The target was a SET domain-containing protein from Thiolapillus brandeum.

Target sequence: MHMDCMNPIFLTRDLAYRLDVRQSGIHGRGVFARQDFQTGDYIGTYWGTKAREVTPYTLHVQNEDGTLFLIEGRNLLRYINHSDDPNAEFDGIHLIARRCIVAGEEITFDYSAGEGISFTH

Starting binder sequence: SKSEIDNMLLEFMDLFSDMLEEVKGDKEKAKKGLDKIYNKMMEKYRKEGDKILMEIADDAYEDSLEMIDELLN

Computed backbone of the complex, before any changes:
């Protein structure tokens, strides 16, 4: 899936139809798929407020001019856990399936992936 | 385009966050401030005929209303 080919984005309300937050076998709460996703499928958009301070929920996004925009997550994606072998990755603020994800599977990404995208934990 | 969508979303978030600091917890002022941000963006996109950005701005507005109720309880 490509954002240009599919114009709607999924924020808090729409994410709840596609994702579930519950206890994780990895850590604390986690984000789980309610449906299957294929490689390259758009999953959802990290959404919240501009961060003044870095917290465990801060997504670091590099702007086109190289400057940093910090997002304090307020939607379901704030609970996504880390994996060294993740099934998802961020393209900017948009979460994309890195490989096939089956319904019921926990969705993860690599917190330290790339200079333009990371979580601080 | 993806670039236009991302730029709009980050701009919306930036303006919304600055507005929330300005209203100092006043929910009524926050909703008025959100309306101003929304109307400014919708006027721009209406002039340009960009129906996709208008739909995305609607979604961001609705989510921001819920966020105001949660944050400024």

All structures and binding effects were computed, not measured.

## Candidate 1: Leu9 to Met

Binder Leu9 to Met was predicted to come out level with the parent, here the starting design, and was not kept. In helix 1, leucine packed against target Trp47 and Ile93. Methionine retained both and also reached target Ile9, Leu11 and Thr45, without evident benefit.

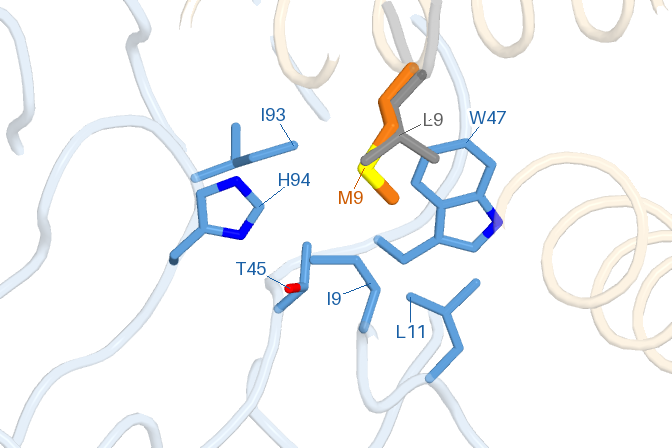
Binder Leu9 to Met near Trp47 and Ile93, with the old side chain gray, the new one orange and target residues blue. The close-ups each come from a single predicted structure, whose polar contacts are dashed; the text counts only contacts that most of the models share.

## Candidate 2: Ser64 to Asp

In the Ser64 to Asp variant, modelled binding was stronger than in the parent. This helix 3 serine had no persistent target contact, whereas aspartate formed a hydrogen bond with target Trp47. The carboxylate probably suited the indole NH, a hydrogen-bond donor. This candidate became the parent.

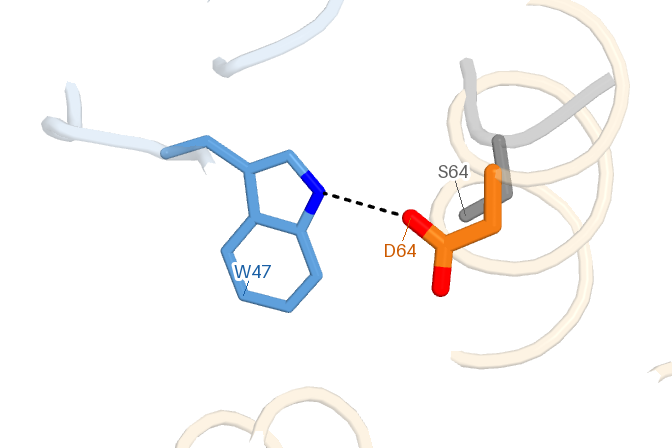
Binder Ser64 to Asp beside target Trp47.

## Candidate 3: Leu53 to Met

Carrying Leu53 to Met, the binder formed a predicted interaction that matched the parent's. Neither side chain made lasting contact with the target from this helix 3 position, which likely explained the indifference. Leucine was retained.

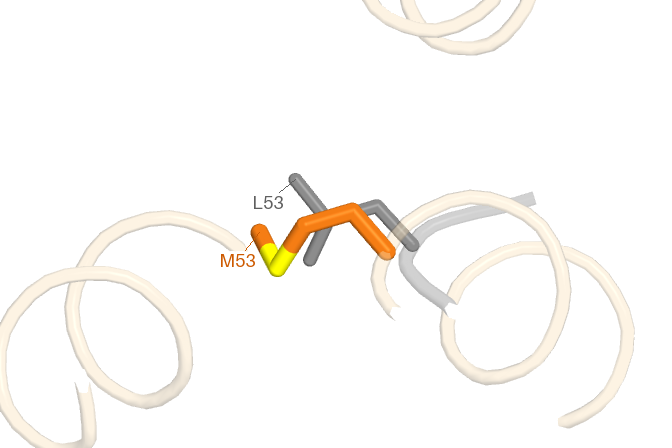
Binder Leu53 to Met, with no target residue near enough to be drawn.

## Candidate 4: Leu9 to Trp

As a result of binder Leu9 to Trp, predicted affinity fell sharply, and the substitution was discarded. In the current parent, leucine touched target Pro8, Phe10, Trp47 and Ile93. Tryptophan lost Trp47, the binder shifted, and its Met13 and Phe16 left target Thr49. The rigid indole was probably too bulky for the site.

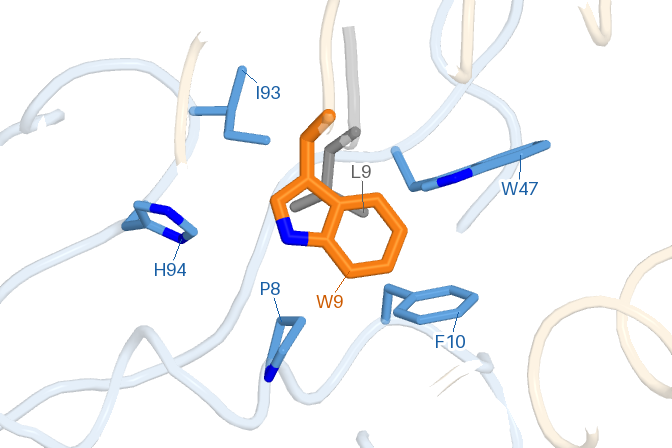
Binder Leu9 to Trp among target Pro8, Phe10, Trp47 and Ile93.

## Candidate 5: Asp59 to Phe

Asp59 to Phe was expected to bind about as well as the parent and was not adopted. The helix 3 aspartate lay against target Phe10 and Leu11, near the similarly charged target Asp14. Phenylalanine only grazed target Pro8, so lost packing may have offset any relief from repulsion.

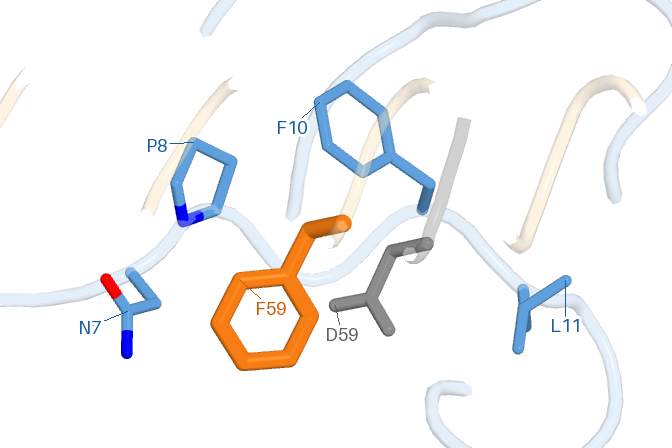
Binder Asp59 to Phe near target Pro8, Phe10 and Leu11.

## Candidate 6: Ile5 to Leu

In the Ile5 to Leu variant, computed binding was about as strong as in the parent. Both isomers rested on target Pro8 from helix 1, suggesting that this hydrophobic contact was insensitive to their branching. Isoleucine stayed.

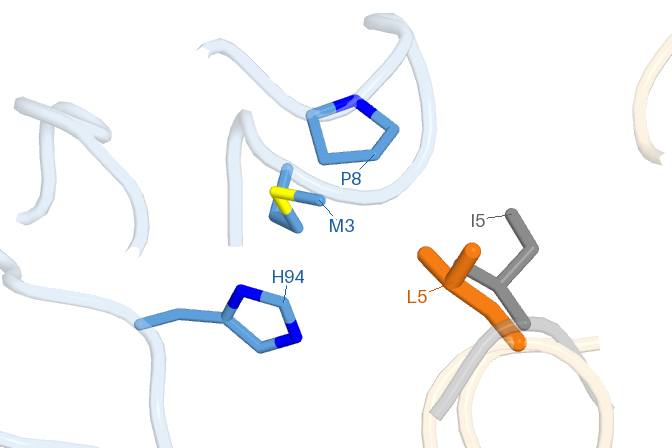
Binder Ile5 to Leu near target Met3, Pro8 and His94.

## Candidate 7: Glu62 to Arg

With Glu62 to Arg, the binder's predicted interaction matched that of the parent, which was retained. The helix 3 glutamate formed a salt bridge with target Arg13; arginine packed against that residue despite their shared positive charge. The salt bridge therefore appeared dispensable in this parent.

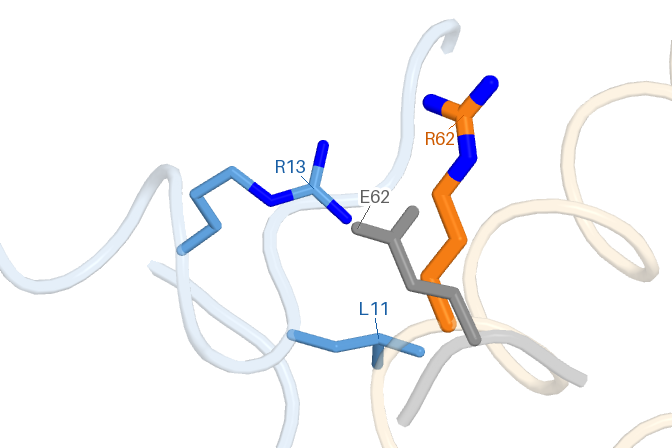
Binder Glu62 to Arg beside target Leu11 and Arg13.

## Candidate 8: Asp63 to Glu

Asp63 to Glu increased predicted affinity and was carried forward alongside Asp64. Both acids packed on target Leu11 and Trp47 from helix 3, but glutamate exchanged a hydrogen bond to Trp47 for bonds to the backbone and side chain of target Thr12. Its extra methylene plausibly supplied the reach. Elsewhere, binder Phe12 met target Trp47 and binder Glu62 met target Leu11, while binder Met13 left target Thr49.

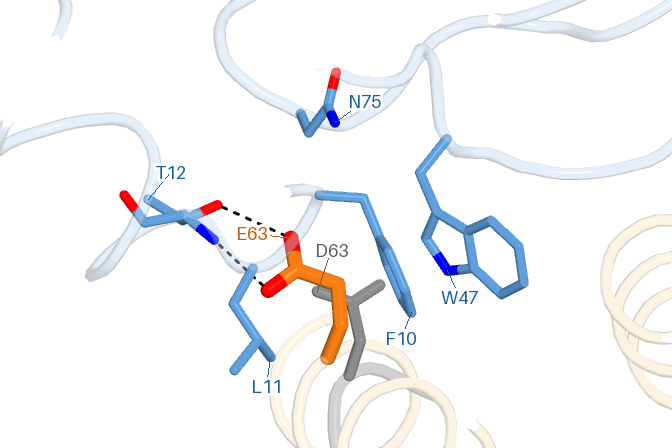
Binder Asp63 to Glu near target Leu11, Thr12 and Trp47.

## Candidate 9: Asp64 to Gln

Binder Asp64 to Gln was predicted to fall far behind the new parent and was rejected. Glutamine lay against target Trp47 without aspartate's hydrogen bond, and binder Ile5 and Leu9 lost target Pro8. Taken with the serine result, this suggested that a short carboxylate was the better fit for the indole.

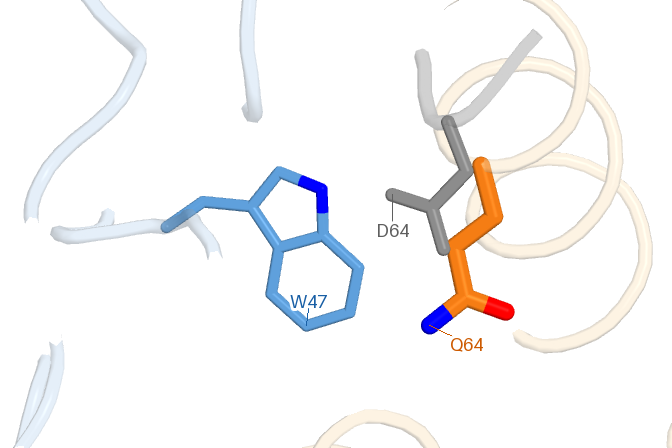
Binder Asp64 to Gln beside target Trp47.

## Candidate 10: Leu71 to Trp

In the Leu71 to Trp variant, modelled binding was much weaker than in the parent. Leucine, late in helix 3, packed on target Arg74, which tryptophan scarcely reached. Binder Ile56 and Glu62 also lost target Phe10 and Leu11, respectively, hinting that the large ring disturbed the seating of the helix. Leucine was kept.

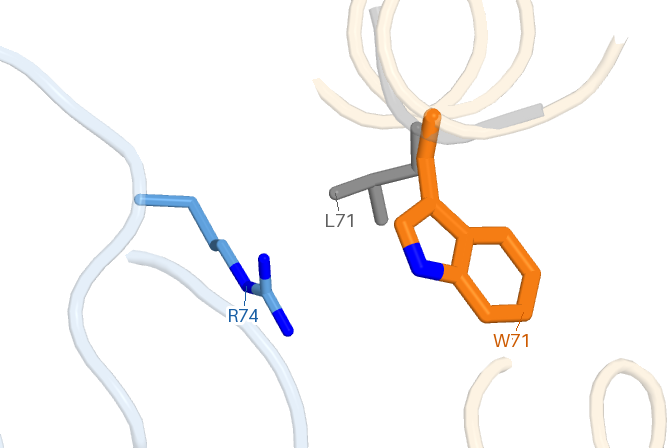
Binder Leu71 to Trp beside target Arg74.

## Candidate 11: Asp59 to Arg

Carrying Asp59 to Arg, the binder formed a weaker predicted interaction than the parent, so aspartate remained. Arginine preserved packing on target Phe10 and Leu11, removed the like-charge pairing with target Asp14, and hydrogen-bonded to target Asn7 and the Pro8 backbone. These seemingly favorable contacts did not explain the decline.

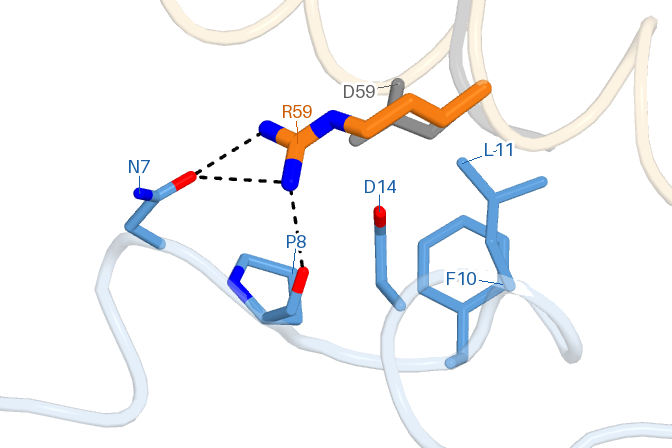
Binder Asp59 to Arg near target Asn7, Pro8, Phe10, Leu11 and Asp14.

## Candidate 12: Met67 to Ile

After Met67 to Ile, predicted affinity held, and the parent was unchanged. The helix 3 methionine touched target Gly48 and Arg74, while the shorter isoleucine reached only Arg74. The Gly48 contact from this position apparently contributed little.

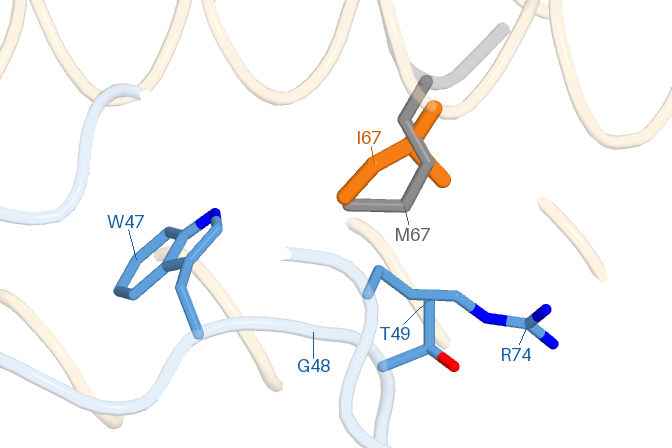
Binder Met67 to Ile near target Gly48 and Arg74.

## Candidate 13: Glu62 to Asp

Glu62 to Asp was computed to bind far less well than the parent and was dropped. Glutamate packed on target Leu11 and paired with target Arg13; aspartate merely brushed Arg13, and binder Leu9 lost target Pro8 and Phe10. Since arginine had been tolerated in an earlier parent, length may have mattered more than charge.

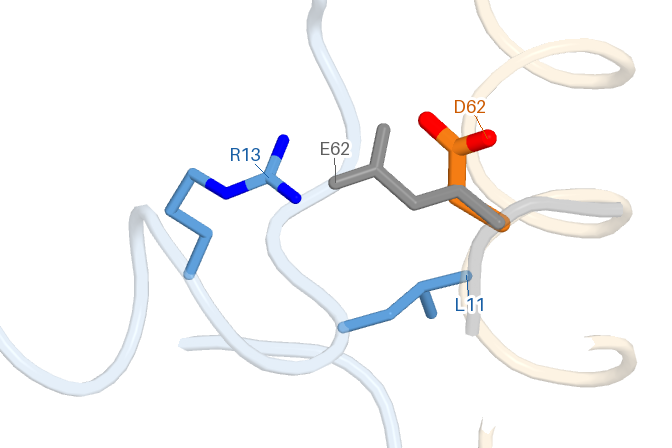
Binder Glu62 to Asp near target Leu11 and Arg13.

## Candidate 14: Leu9 to Phe

In the binder's Leu9 to Phe variant, predicted binding was much weaker than in the parent, and leucine stayed. Phenylalanine retained all of leucine's partners and added target Thr45 and His94, but binder Ile5 lost target Pro8 and binder Ile56 lost target Asn7. As with tryptophan, the ring may have been accommodated at the expense of nearby packing.

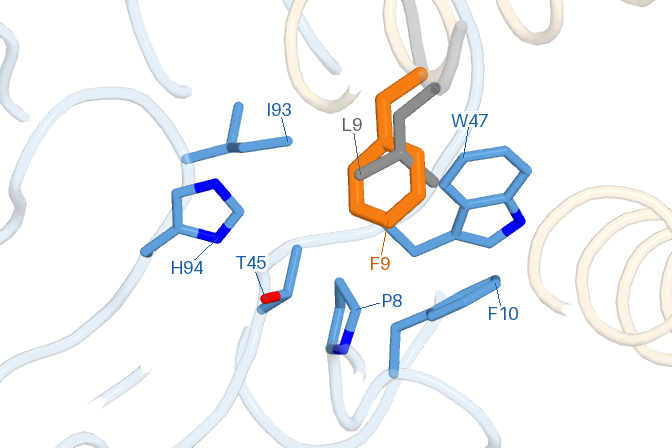
Binder Leu9 to Phe among target Pro8, Phe10, Thr45, Trp47, Ile93 and His94.

## Candidate 15: Glu55 to Tyr

With Glu55 to Tyr, the binder's modelled interaction was far weaker than the parent's, and the substitution was set aside. The helix 3 glutamate hydrogen-bonded to target Asn7, whereas tyrosine found no stable partner. Binder Ile5 and Leu9 also left target Pro8, so the bond may have helped hold this target loop against the binder.

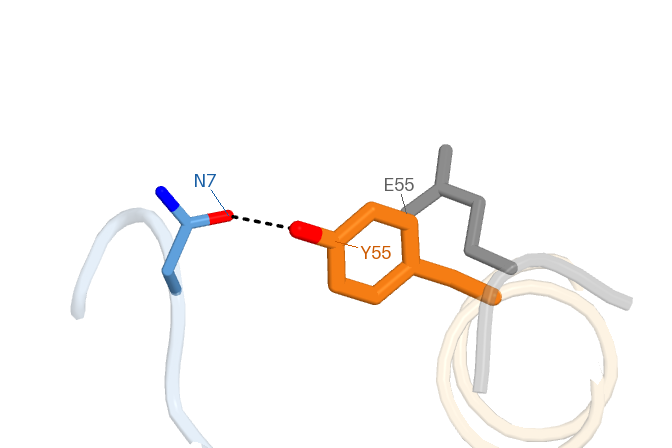
Binder Glu55 to Tyr near target Asn7.

## Candidate 16: Glu21 to Asp

Glu21 to Asp left predicted affinity essentially unchanged and was not taken forward. Either acid formed a salt bridge from helix 1 to target Arg52, whose long, flexible side chain could presumably absorb the difference in reach.

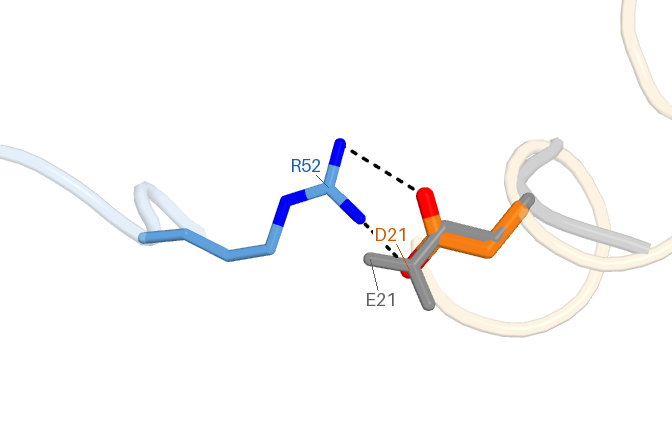
Binder Glu21 to Asp beside target Arg52.

## Candidate 17: Glu63 to Leu

Binder Glu63 to Leu was predicted to trail the parent by a wide margin and was rejected. Leucine kept target Leu11 and Trp47 and added target Phe10, but could not hydrogen-bond to target Thr12. Added hydrophobic contact apparently could not replace the polar anchoring that both acids had offered.

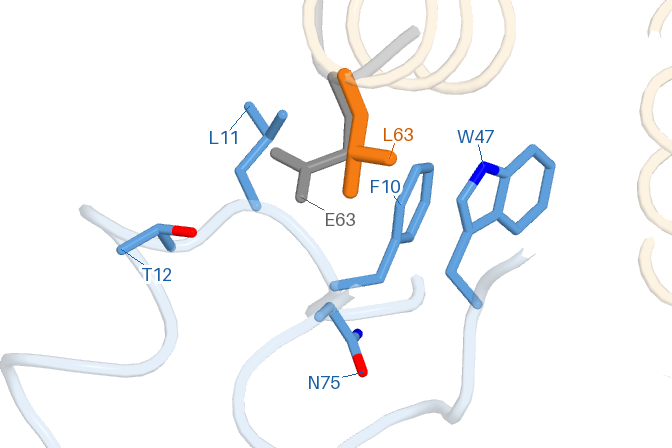
Binder Glu63 to Leu near target Phe10, Leu11, Thr12 and Trp47.

## Candidate 18: Leu9 to Arg

In the binder's Leu9 to Arg variant, computed binding was far weaker than in the parent, which was retained. Arginine kept target Trp47 and Ile93 but lost target Pro8 and Phe10, and binder Phe12 left Trp47. A charged group without a salt-bridge partner was probably ill suited to this hydrophobic patch.

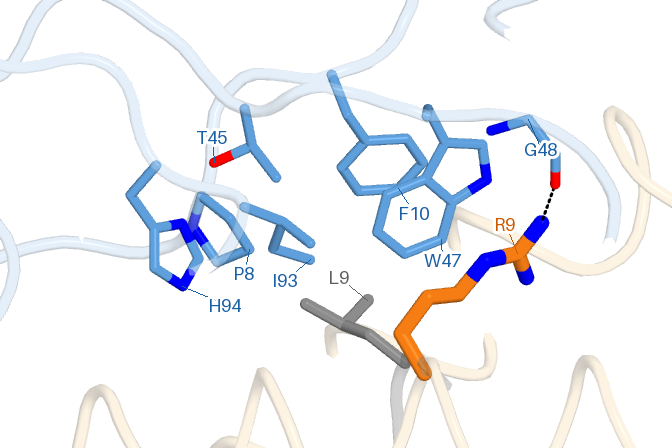
Binder Leu9 to Arg among target Pro8, Phe10, Trp47 and Ile93.

## Final design

The best design overall was candidate 8, which combined Ser64 to Asp with Asp63 to Glu. It was predicted to bind far better than the starting design, and its interface was modelled with confidence.

Final binder sequence: SKSEIDNMLLEFMDLFSDMLEEVKGDKEKAKKGLDKIYNKMMEKYRKEGDKILMEIADDAYEEDLEMIDELLN

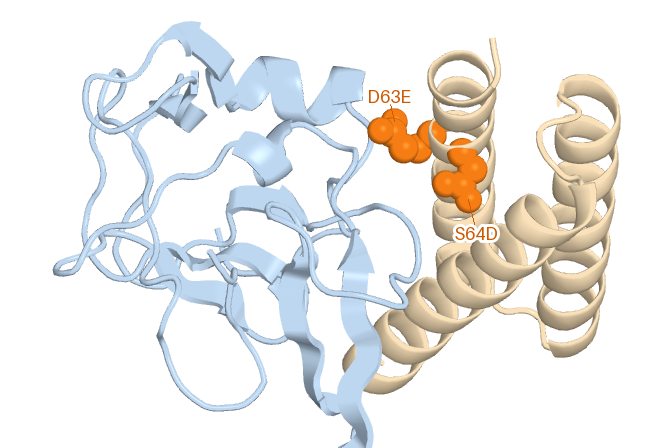
The final complex, with the target pale blue, the binder pale orange and the substituted Glu63 and Asp64 side chains as orange spheres.

## What the predictions favored

The predictions favored a binder that surrounded target Trp47 with hydrophobic packing and well-placed acids. On binder helix 3, they preferred the short Asp64 for bonding to Trp47 and the longer Glu63 for reaching target Thr12. Glu55 at target Asn7, a long side chain at position 62 near target Arg13, and Leu71 on target Arg74 also appeared important.

On binder helix 1, position 9 called for a medium-sized, nonaromatic hydrophobe, leucine or methionine, against target Trp47 and Ile93. Binder Leu10 and Met13 covered target Phe69, and binder Asp14 and Asp18 paired with target Lys50, though these positions were never varied. Binder positions 5, 21, 53 and 67 tolerated conservative substitutions without gain.

The predictions disfavored aromatic rings at binder positions 9, 55 and 71, arginine at 9 and 59, shortening Glu62, and replacing the acid at 63 with leucine or that at 64 with glutamine. Additional contacts alone were an unreliable guide to predicted affinity.